User: The target is the antitoxin HicB from Chromatiales, possibly one domain of it, and the binder is a nanobody. Both chains are numbered sequentially from their first residue.
Target sequence: MNVNCYIYQITWSPEDDAYLGRCVEFPALSWLASTPEEALLGIRQVIADVIADLEINAESIPEPVDKKHYCKAA
Starting binder sequence: QVQLQESGGGLVQPGGSLRLSCIASGRTSSIATMGWFRQVPGKERTFVSGITVFSGSTYYVNSVKGRFTISRDRAKNTVYLQMNSLKPEDTAVYYCAAETYSEEGRYWGQGTQVTVSS
Nothing here has been measured in a lab: a model predicted the structures, and how well it rated each interface decided whether an edit helped or hurt. Were the binder to carry S57R, how would it fare against the target relative to the parent sequence, which for now is the starting one?

Advisor: Likely worse, by the prediction. S57 is in CDR2, where the small serine rests against the target's Q45. R57 still lies against Q45, but its surroundings shift: the binder's T52 loses its packing against the target's V46 and D49, though it gains a hydrogen bond to D49, and F54 loses a backbone hydrogen bond to D49. My inference is that a long, charged side chain is too bulky for this spot. S57 stays in the parent sequence.

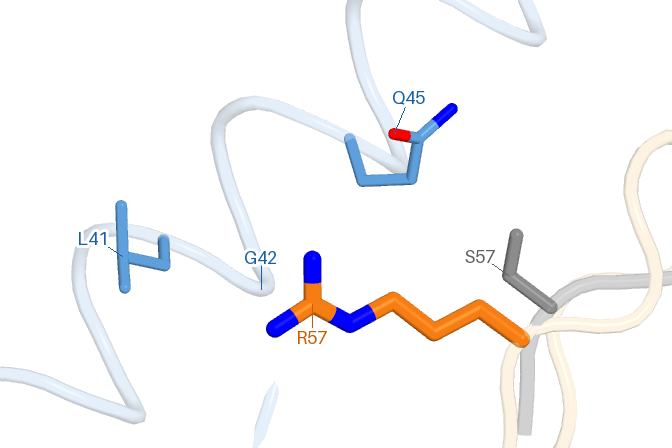
S57R in close-up, with the old side chain in gray, the new one in orange and the target's L41, G42 and Q45 in blue. The close-ups each come from a single predicted structure, whose polar contacts are dashed; a bond that most other predictions lack is treated as absent in the text.

User: I wonder if you could help me understand the effect of Y101F on how well the binder recognises the target.

Advisor: Predicted recognition looks essentially the same. Y101 is in CDR3, and its ring lies among the target's L29, V50 and L54, a greasy patch. F101 keeps all three contacts. The edit removes only a hydroxyl, which makes no hydrogen bond to the target in this model, so it is probably the ring that matters here. With no gain to bank, the parent sequence keeps Y101.

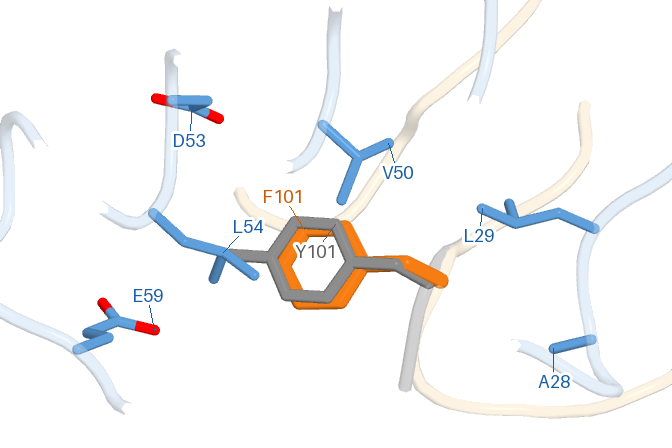
Y101F in close-up, with the target's A28, L29, V50, D53, L54 and E59.

User: I'm curious whether F54W leaves the target bound more firmly than the parent sequence does.

Advisor: No, less firmly, as far as the model can tell. F54 is in CDR2. Its side chain sits against the target's D49, A52, D53 and I56, while its backbone hydrogen-bonds to D49. W54 keeps the packing against D49, A52 and I56 but loses D53 and the backbone hydrogen bond. Nearby, the binder's S57 also comes away from the target's Q45. Tryptophan is larger than phenylalanine, and the likely problem is that the loop has to shift to make room for it. F54 remains.

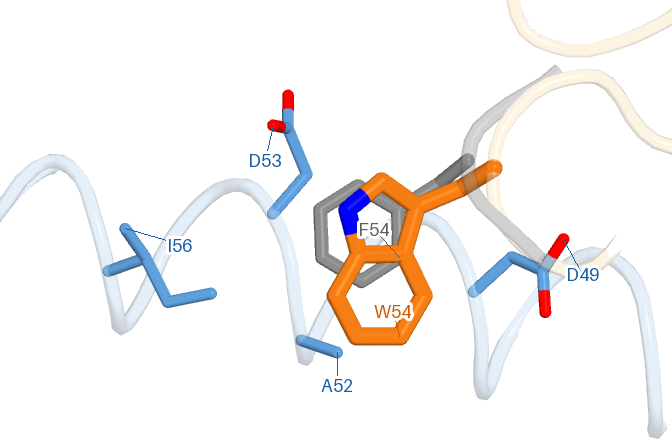
F54W in close-up, with the target's D49, A52, D53 and I56.

User: Would the G50N + S57N variant outcompete the parent sequence for the target?

Advisor: Yes, plausibly it would, on the prediction. Both positions are in CDR2. G50 has no side chain to offer and only grazes the target's W31; N50 lies properly against that tryptophan. At 57 the change runs the other way: S57 rests against Q45, while N57 makes only slight contact with W31 and Q45. One inference is that the added cover over W31 outweighs what is lost at Q45, but the edits came together, so neither can claim the gain. Both N50 and N57 are carried forward in the new parent sequence.

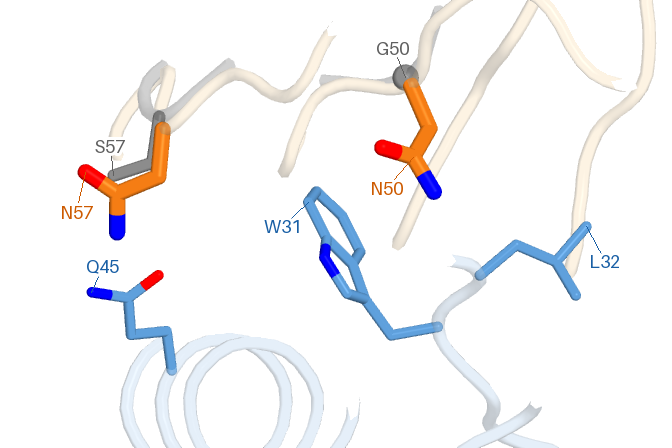
G50N + S57N in close-up, with the target's W31, L32 and Q45.

User: Would ordering T33I give me a better binder than I have now?

Advisor: No, a worse binder is predicted. T33 is in CDR1 and sits against the target's W31 and V46. I33 touches the same two residues, so the listed contacts don't explain the drop. Isoleucine is greasier and would seem to suit such neighbours, which makes this a useful warning: matching polarity on paper is not enough. The parent sequence keeps T33.

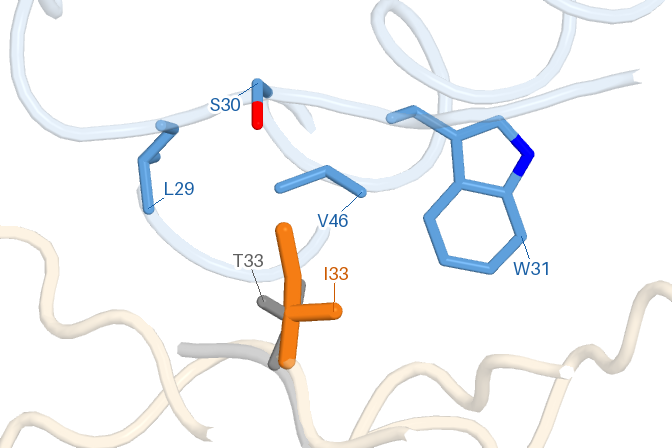
T33I in close-up, with the target's L29, S30, W31 and V46.

User: True or false: compared with the parent sequence, Y59H changes binding to the target very little.

Advisor: True, according to the model. Y59, at the end of CDR2, lies against the target's W31, A33 and E38, and its side chain hydrogen-bonds to S34, both backbone and side chain, and to E38. H59 keeps the packing and the bonds to S34 but gives up the one to E38. Elsewhere, the binder's F47 picks up contact with A18. Histidine is also aromatic and polar, which probably lets it do most of tyrosine's work. Y59 stays.

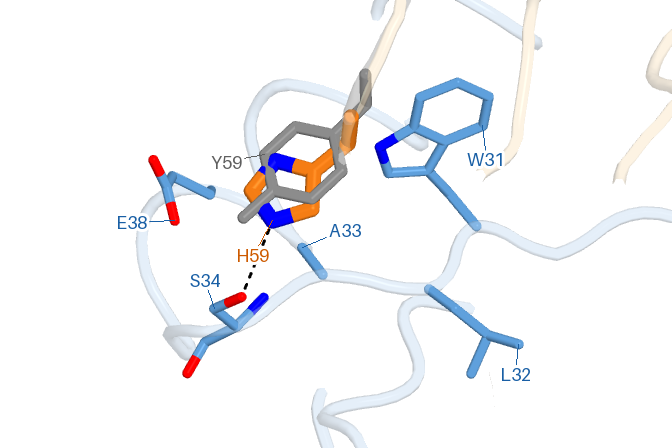
Y59H in close-up, with the target's W31, L32, A33, S34 and E38.

User: Were the binder to carry N50R + T52I, how would it fare against the target relative to the parent sequence?

Advisor: Likely far worse, by the prediction. In the parent sequence, N50 covers the target's W31, and T52, also in CDR2, touches W31, V46 and D49. For the variant, the model can't settle on a trustworthy way of docking the two proteins, so there are no new contacts worth reading. Arginine's bulk and charge beside W31 may be to blame, but the two edits can't be separated. N50 and T52 are both kept.

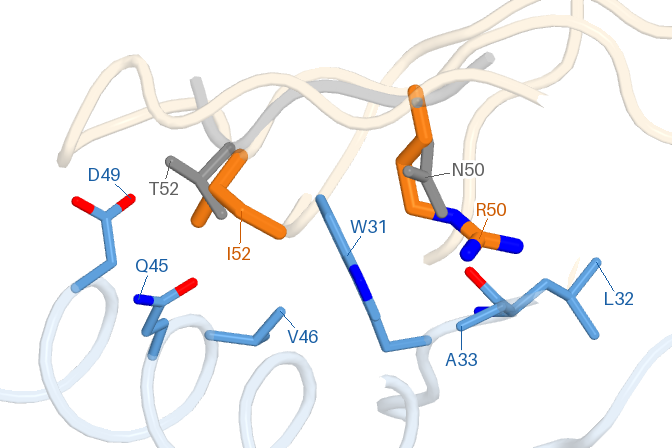
N50R + T52I, laid onto the earlier design's pose, near the target's W31, L32, A33, Q45, V46 and D49.

User: I wonder if you could help me understand the effect of T52M on how well the binder recognises the target.

Advisor: Recognition improves, the model predicts. T52 touches the target's W31, V46 and D49. M52 holds on to W31 and V46, lets go of D49, and reaches G42 and Q45 instead. Around it, the binder's F47 gains a backbone-to-backbone hydrogen bond with D16 and F54 gains contact with V50, while S55 loses its backbone hydrogen bond to D49. Methionine is long, flexible and nonpolar, so it can probably cover more of this surface than threonine. As a single edit, it earns the credit itself. M52 joins N50 and N57 in the parent sequence.

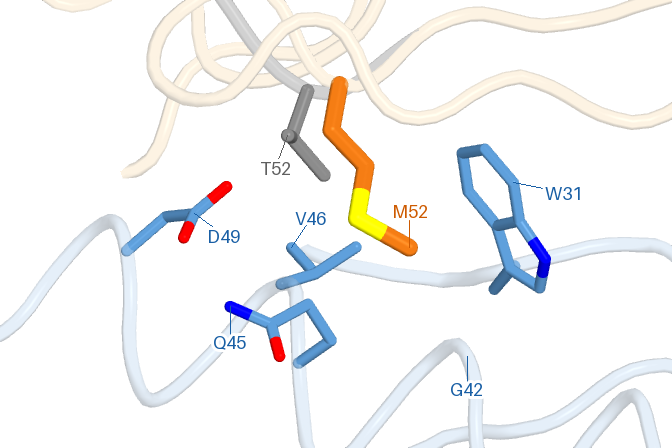
T52M in close-up, with the target's W31, G42, Q45, V46 and D49.

User: I'm curious whether M52Y + N57S leaves the target bound more firmly than the parent sequence does.

Advisor: No, far less firmly, on the prediction. M52 spreads over the target's W31, G42, Q45 and V46, whereas N57 has only light contact with W31 and Q45. With Y52 and S57 together, the model again finds no docking it trusts, so the new contacts can't be compared. A rigid ring replacing a flexible chain at 52 is a plausible cause, but only an inference, since 57 changed too. M52 and N57 stay.

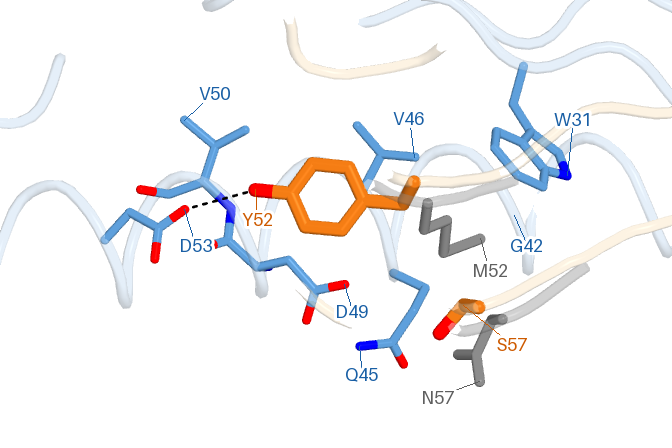
M52Y + N57S in close-up, with the target's W31, G42, Q45, V46, D49, V50 and D53.

User: Would the F54L + Y59D + Y101R + E104I variant outcompete the parent sequence for the target?

Advisor: Yes, plausibly it would, the model suggests. In CDR2, L54 keeps F54's contacts with the target's D49 and D53 but loses V50. D59 still touches W31 and A33, but gives up Y59's hydrogen bonds to S34 and E38 and puts a negative charge close to E38, which looks like a cost. In CDR3, R101 stays against V50 and L54, leaves L29, and trades a hydrogen bond to D53 for salt bridges with D53 and E59. I104 rests on P27 and A28, as E104 did. Away from the edits, the binder's R106 loses its salt bridge with D16.

One inference is that nonpolar isoleucine suits P27 and A28 better than charged glutamate did. Still, four edits arrived at once, and this result can't divide the credit. All four enter the parent sequence.

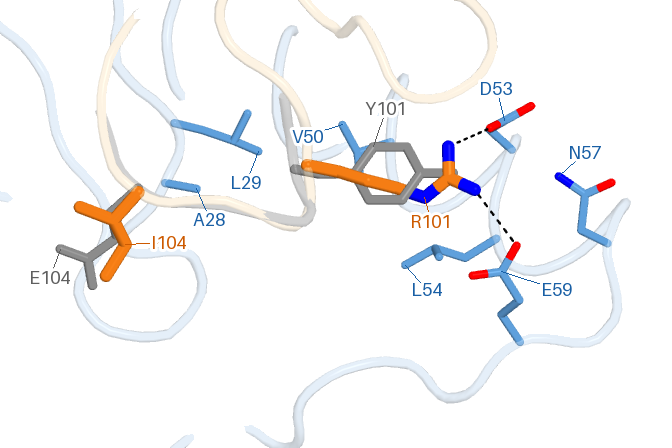
Y101R and E104I, two of the four edits, with the target's A28, L29, V50, D53, L54, N57 and E59.

User: Would ordering N50R + I51L + T58R + E99L give me a better binder than I have now?

Advisor: No, a far worse binder is predicted. N50 lies against the target's W31, and its side chain hydrogen-bonds to the backbone of L32. I51 and T58, also in CDR2, only brush W31. E99, in CDR3, touches L29 and S30 and hydrogen-bonds to S30's backbone and side chain. The variant has no reliable docked model, so its contacts are unknown. Leucine at 99 can't make the hydrogen bonds that glutamate makes with its side chain, which may contribute, but the four edits can't be untangled. None is kept.

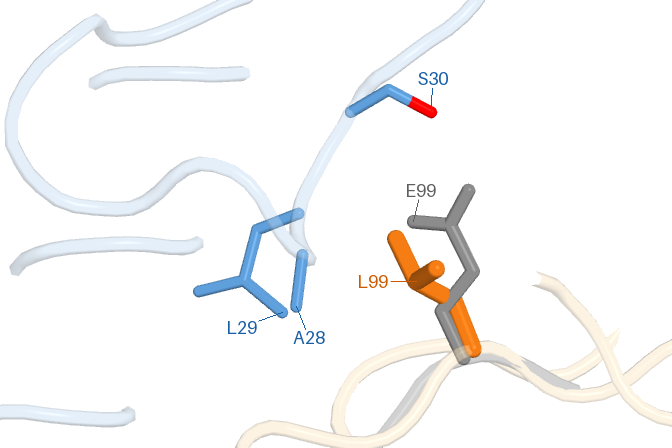
E99L, one of the four edits, laid onto the earlier design's pose near the target's A28, L29 and S30.

User: True or false: compared with the parent sequence, T58L + I104L changes binding to the target very little.

Advisor: True, on the prediction. Residue 58 has only marginal contact with the target's W31, whether it is threonine or leucine. At 104, in CDR3, leucine rests on P27 and A28 just as isoleucine does. The one listed loss is the binder's D59 coming away from W31. Leucine and isoleucine are similar in size and both nonpolar, so the swap at 104 is probably close to neutral. T58 and I104 remain.

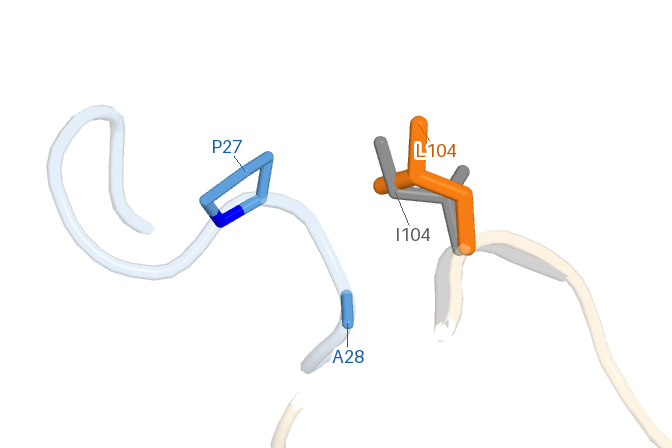
I104L, one of the two edits, with the target's P27 and A28.

User: Were the binder to carry S55R + D59E + E99I + R106L, how would it fare against the target relative to the parent sequence?

Advisor: Likely far worse, by the model's reckoning. In CDR2, S55 hydrogen-bonds to the target's D49 through both backbone and side chain; R55 has a side-chain bond to D49's backbone and packs against that residue. E59 keeps D59's contact with W31 but loses A33. In CDR3, I99 gives up the hydrogen bonds to S30 and moves to F26 and A28, while L106 gains contact with P27 and A28, and the binder's I104 leaves A28. Losing the polar links to S30 is a likely part of the damage, though no single edit can be blamed. The parent sequence is unchanged.

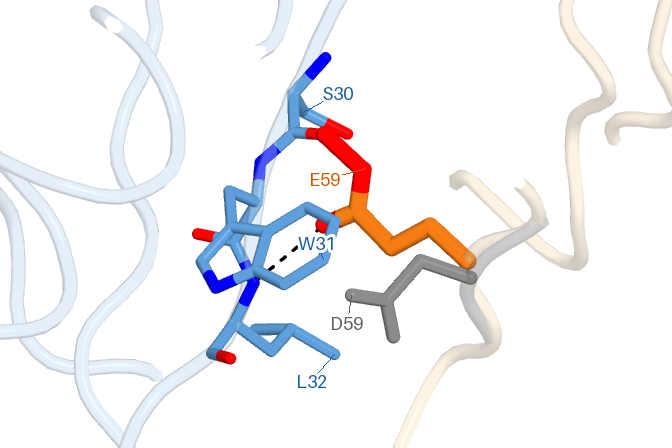
D59E, one of the four edits, with the old binder laid onto the new pose near the target's S30, W31 and L32.

User: I wonder if you could help me understand the effect of R101Y on how well the binder recognises the target.

Advisor: Predicted recognition looks essentially the same. R101 touches the target's V50 and L54 and forms salt bridges with D53 and E59. Y101 gives up those salt bridges but regains L29, keeps V50 and L54, and hydrogen-bonds to D53. Greasy contact plus one polar link probably makes up for the lost charge pairing. It also suggests that R101 alone was not what lifted the four-edit variant that introduced it. R101 is retained.

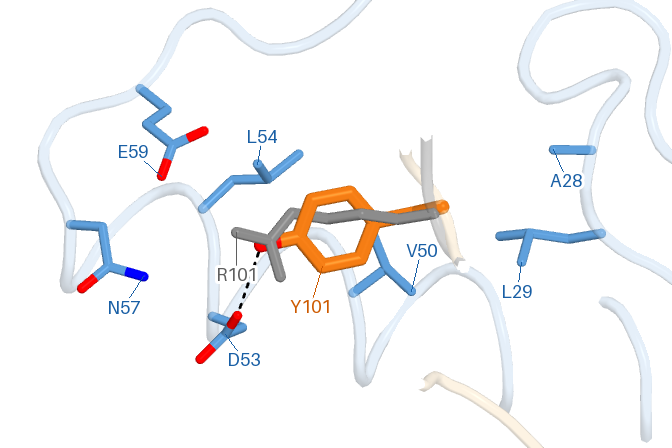
R101Y in close-up, with the target's A28, L29, V50, D53, L54, N57 and E59.

User: I'm curious whether E99Q leaves the target bound more firmly than the parent sequence does.

Advisor: No, just as firmly, if the prediction holds. E99 touches the target's L29 and S30 and hydrogen-bonds to S30 twice over, to backbone and side chain. Q99 keeps only the bond to S30's side chain. Glutamine is about the same size and still polar but has no charge, so the negative charge itself is probably not essential. E99 stays.

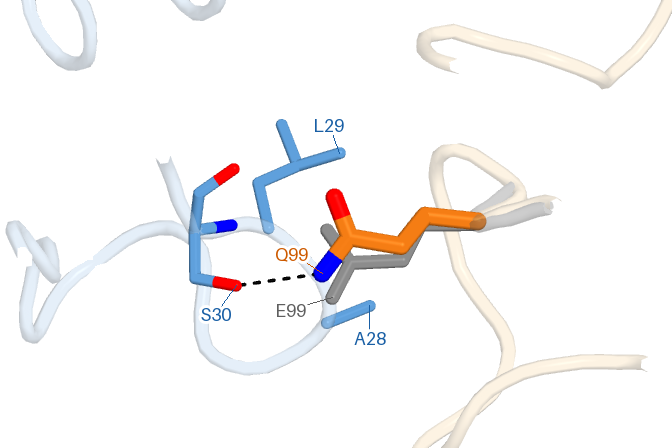
E99Q in close-up, with the target's A28, L29 and S30.

User: Would the R106F variant outcompete the parent sequence for the target?

Advisor: Plausibly not; the model has them evenly matched. R106, late in CDR3, has only faint contact with the target's S30 and L32, and F106 has only faint contact with S30. A side chain that does so little at the interface can probably be exchanged at little cost, even for one so different in charge and shape. R106 remains.

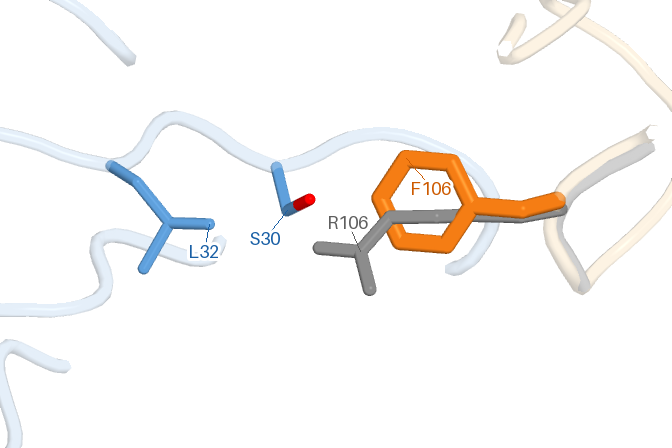
R106F in close-up, with the target's S30 and L32.

User: Would ordering M52F + I104P give me a better binder than I have now?

Advisor: No, a far worse binder is predicted. F52 keeps W31 and V46 but swaps M52's contacts with the target's G42 and Q45 for D49 and V50. P104 keeps A28 and loses P27. The damage spreads: the binder's S55 loses both hydrogen bonds to D49, and T33 loses V46. A stiff aromatic ring may fit worse at 52 than flexible methionine, but proline at 104 could be equally at fault. M52 and I104 are kept.

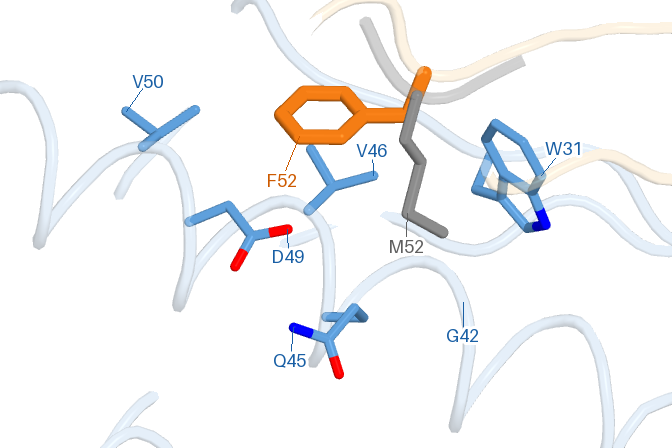
M52F, one of the two edits, with the target's W31, G42, Q45, V46, D49 and V50.

User: True or false: compared with the parent sequence, E103M changes binding to the target very little.

Advisor: True, as predicted. E103, in CDR3, only skims the target's A28, and M103 does the same. With so little contact either way, trading a charge for a nonpolar chain probably has little to act on. E103 stays.

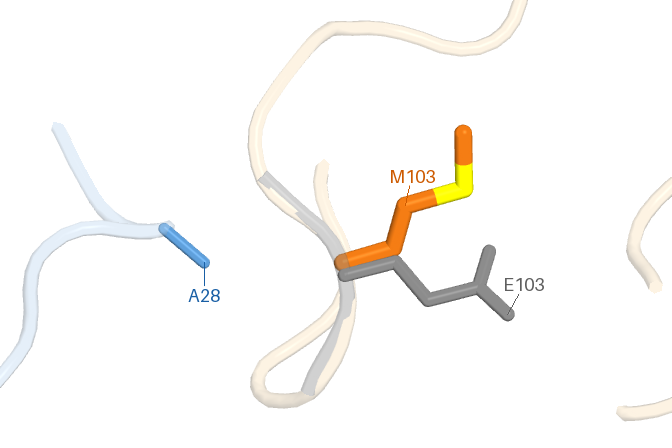
E103M in close-up, with the target's A28.

User: Which design comes out best, then?

Advisor: The parent sequence as it now stands, predicted to be far better than the starting one. It carries G50N, T52M, F54L, S57N, Y59D, Y101R and E104I.
Best binder sequence: QVQLQESGGGLVQPGGSLRLSCIASGRTSSIATMGWFRQVPGKERTFVSNIMVLSGNTDYVNSVKGRFTISRDRAKNTVYLQMNSLKPEDTAVYYCAAETRSEIGRYWGQGTQVTVSS

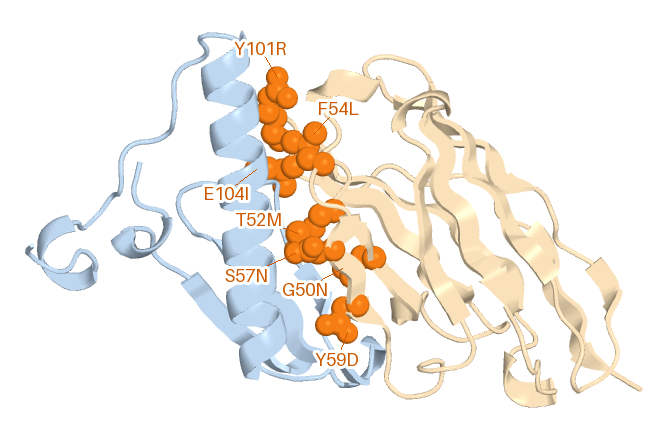
The whole final complex, with the target in pale blue, the binder in pale orange and the side chains that differ from the start as orange spheres.

User: So what does this target want from a binder?

Advisor: The predictions favor a CDR2 that covers the target's W31 and the helix surface from G42 to D53. Position 52 is the clearest lesson: a long, flexible, nonpolar methionine beats threonine there, while isoleucine, tyrosine and phenylalanine all appear in far worse variants, each with a partner edit. At 50, asparagine looks favorable against W31, though it arrived with S57N; arginine there features in two failures, never alone. Keep 57 small or modest, since arginine alone hurts. At 54, avoid tryptophan; leucine is acceptable within a winning group. Keep T33, and keep S55 for its hydrogen bonds to D49, although its replacement was only tried among other edits.

In CDR3, position 99 wants a polar side chain that can hydrogen-bond to S30: glutamate and glutamine score alike, while leucine and isoleucine occur only in failing groups. Position 101 needs to reach V50 and L54, and tyrosine or arginine does this equally well. At 104, a nonpolar isoleucine or leucine suits P27 and A28; proline is suspect but not proven harmful.

Position 59 is less settled. Histidine matches tyrosine, and aspartate came in with a winning group despite sitting near the target's E38, so its own effect is unknown. Positions 103 and 106 hardly meet the target and tolerate single changes, which makes them poor places to look for large gains. Above all, the predictions favor caution with bulky or charged side chains in the middle of CDR2.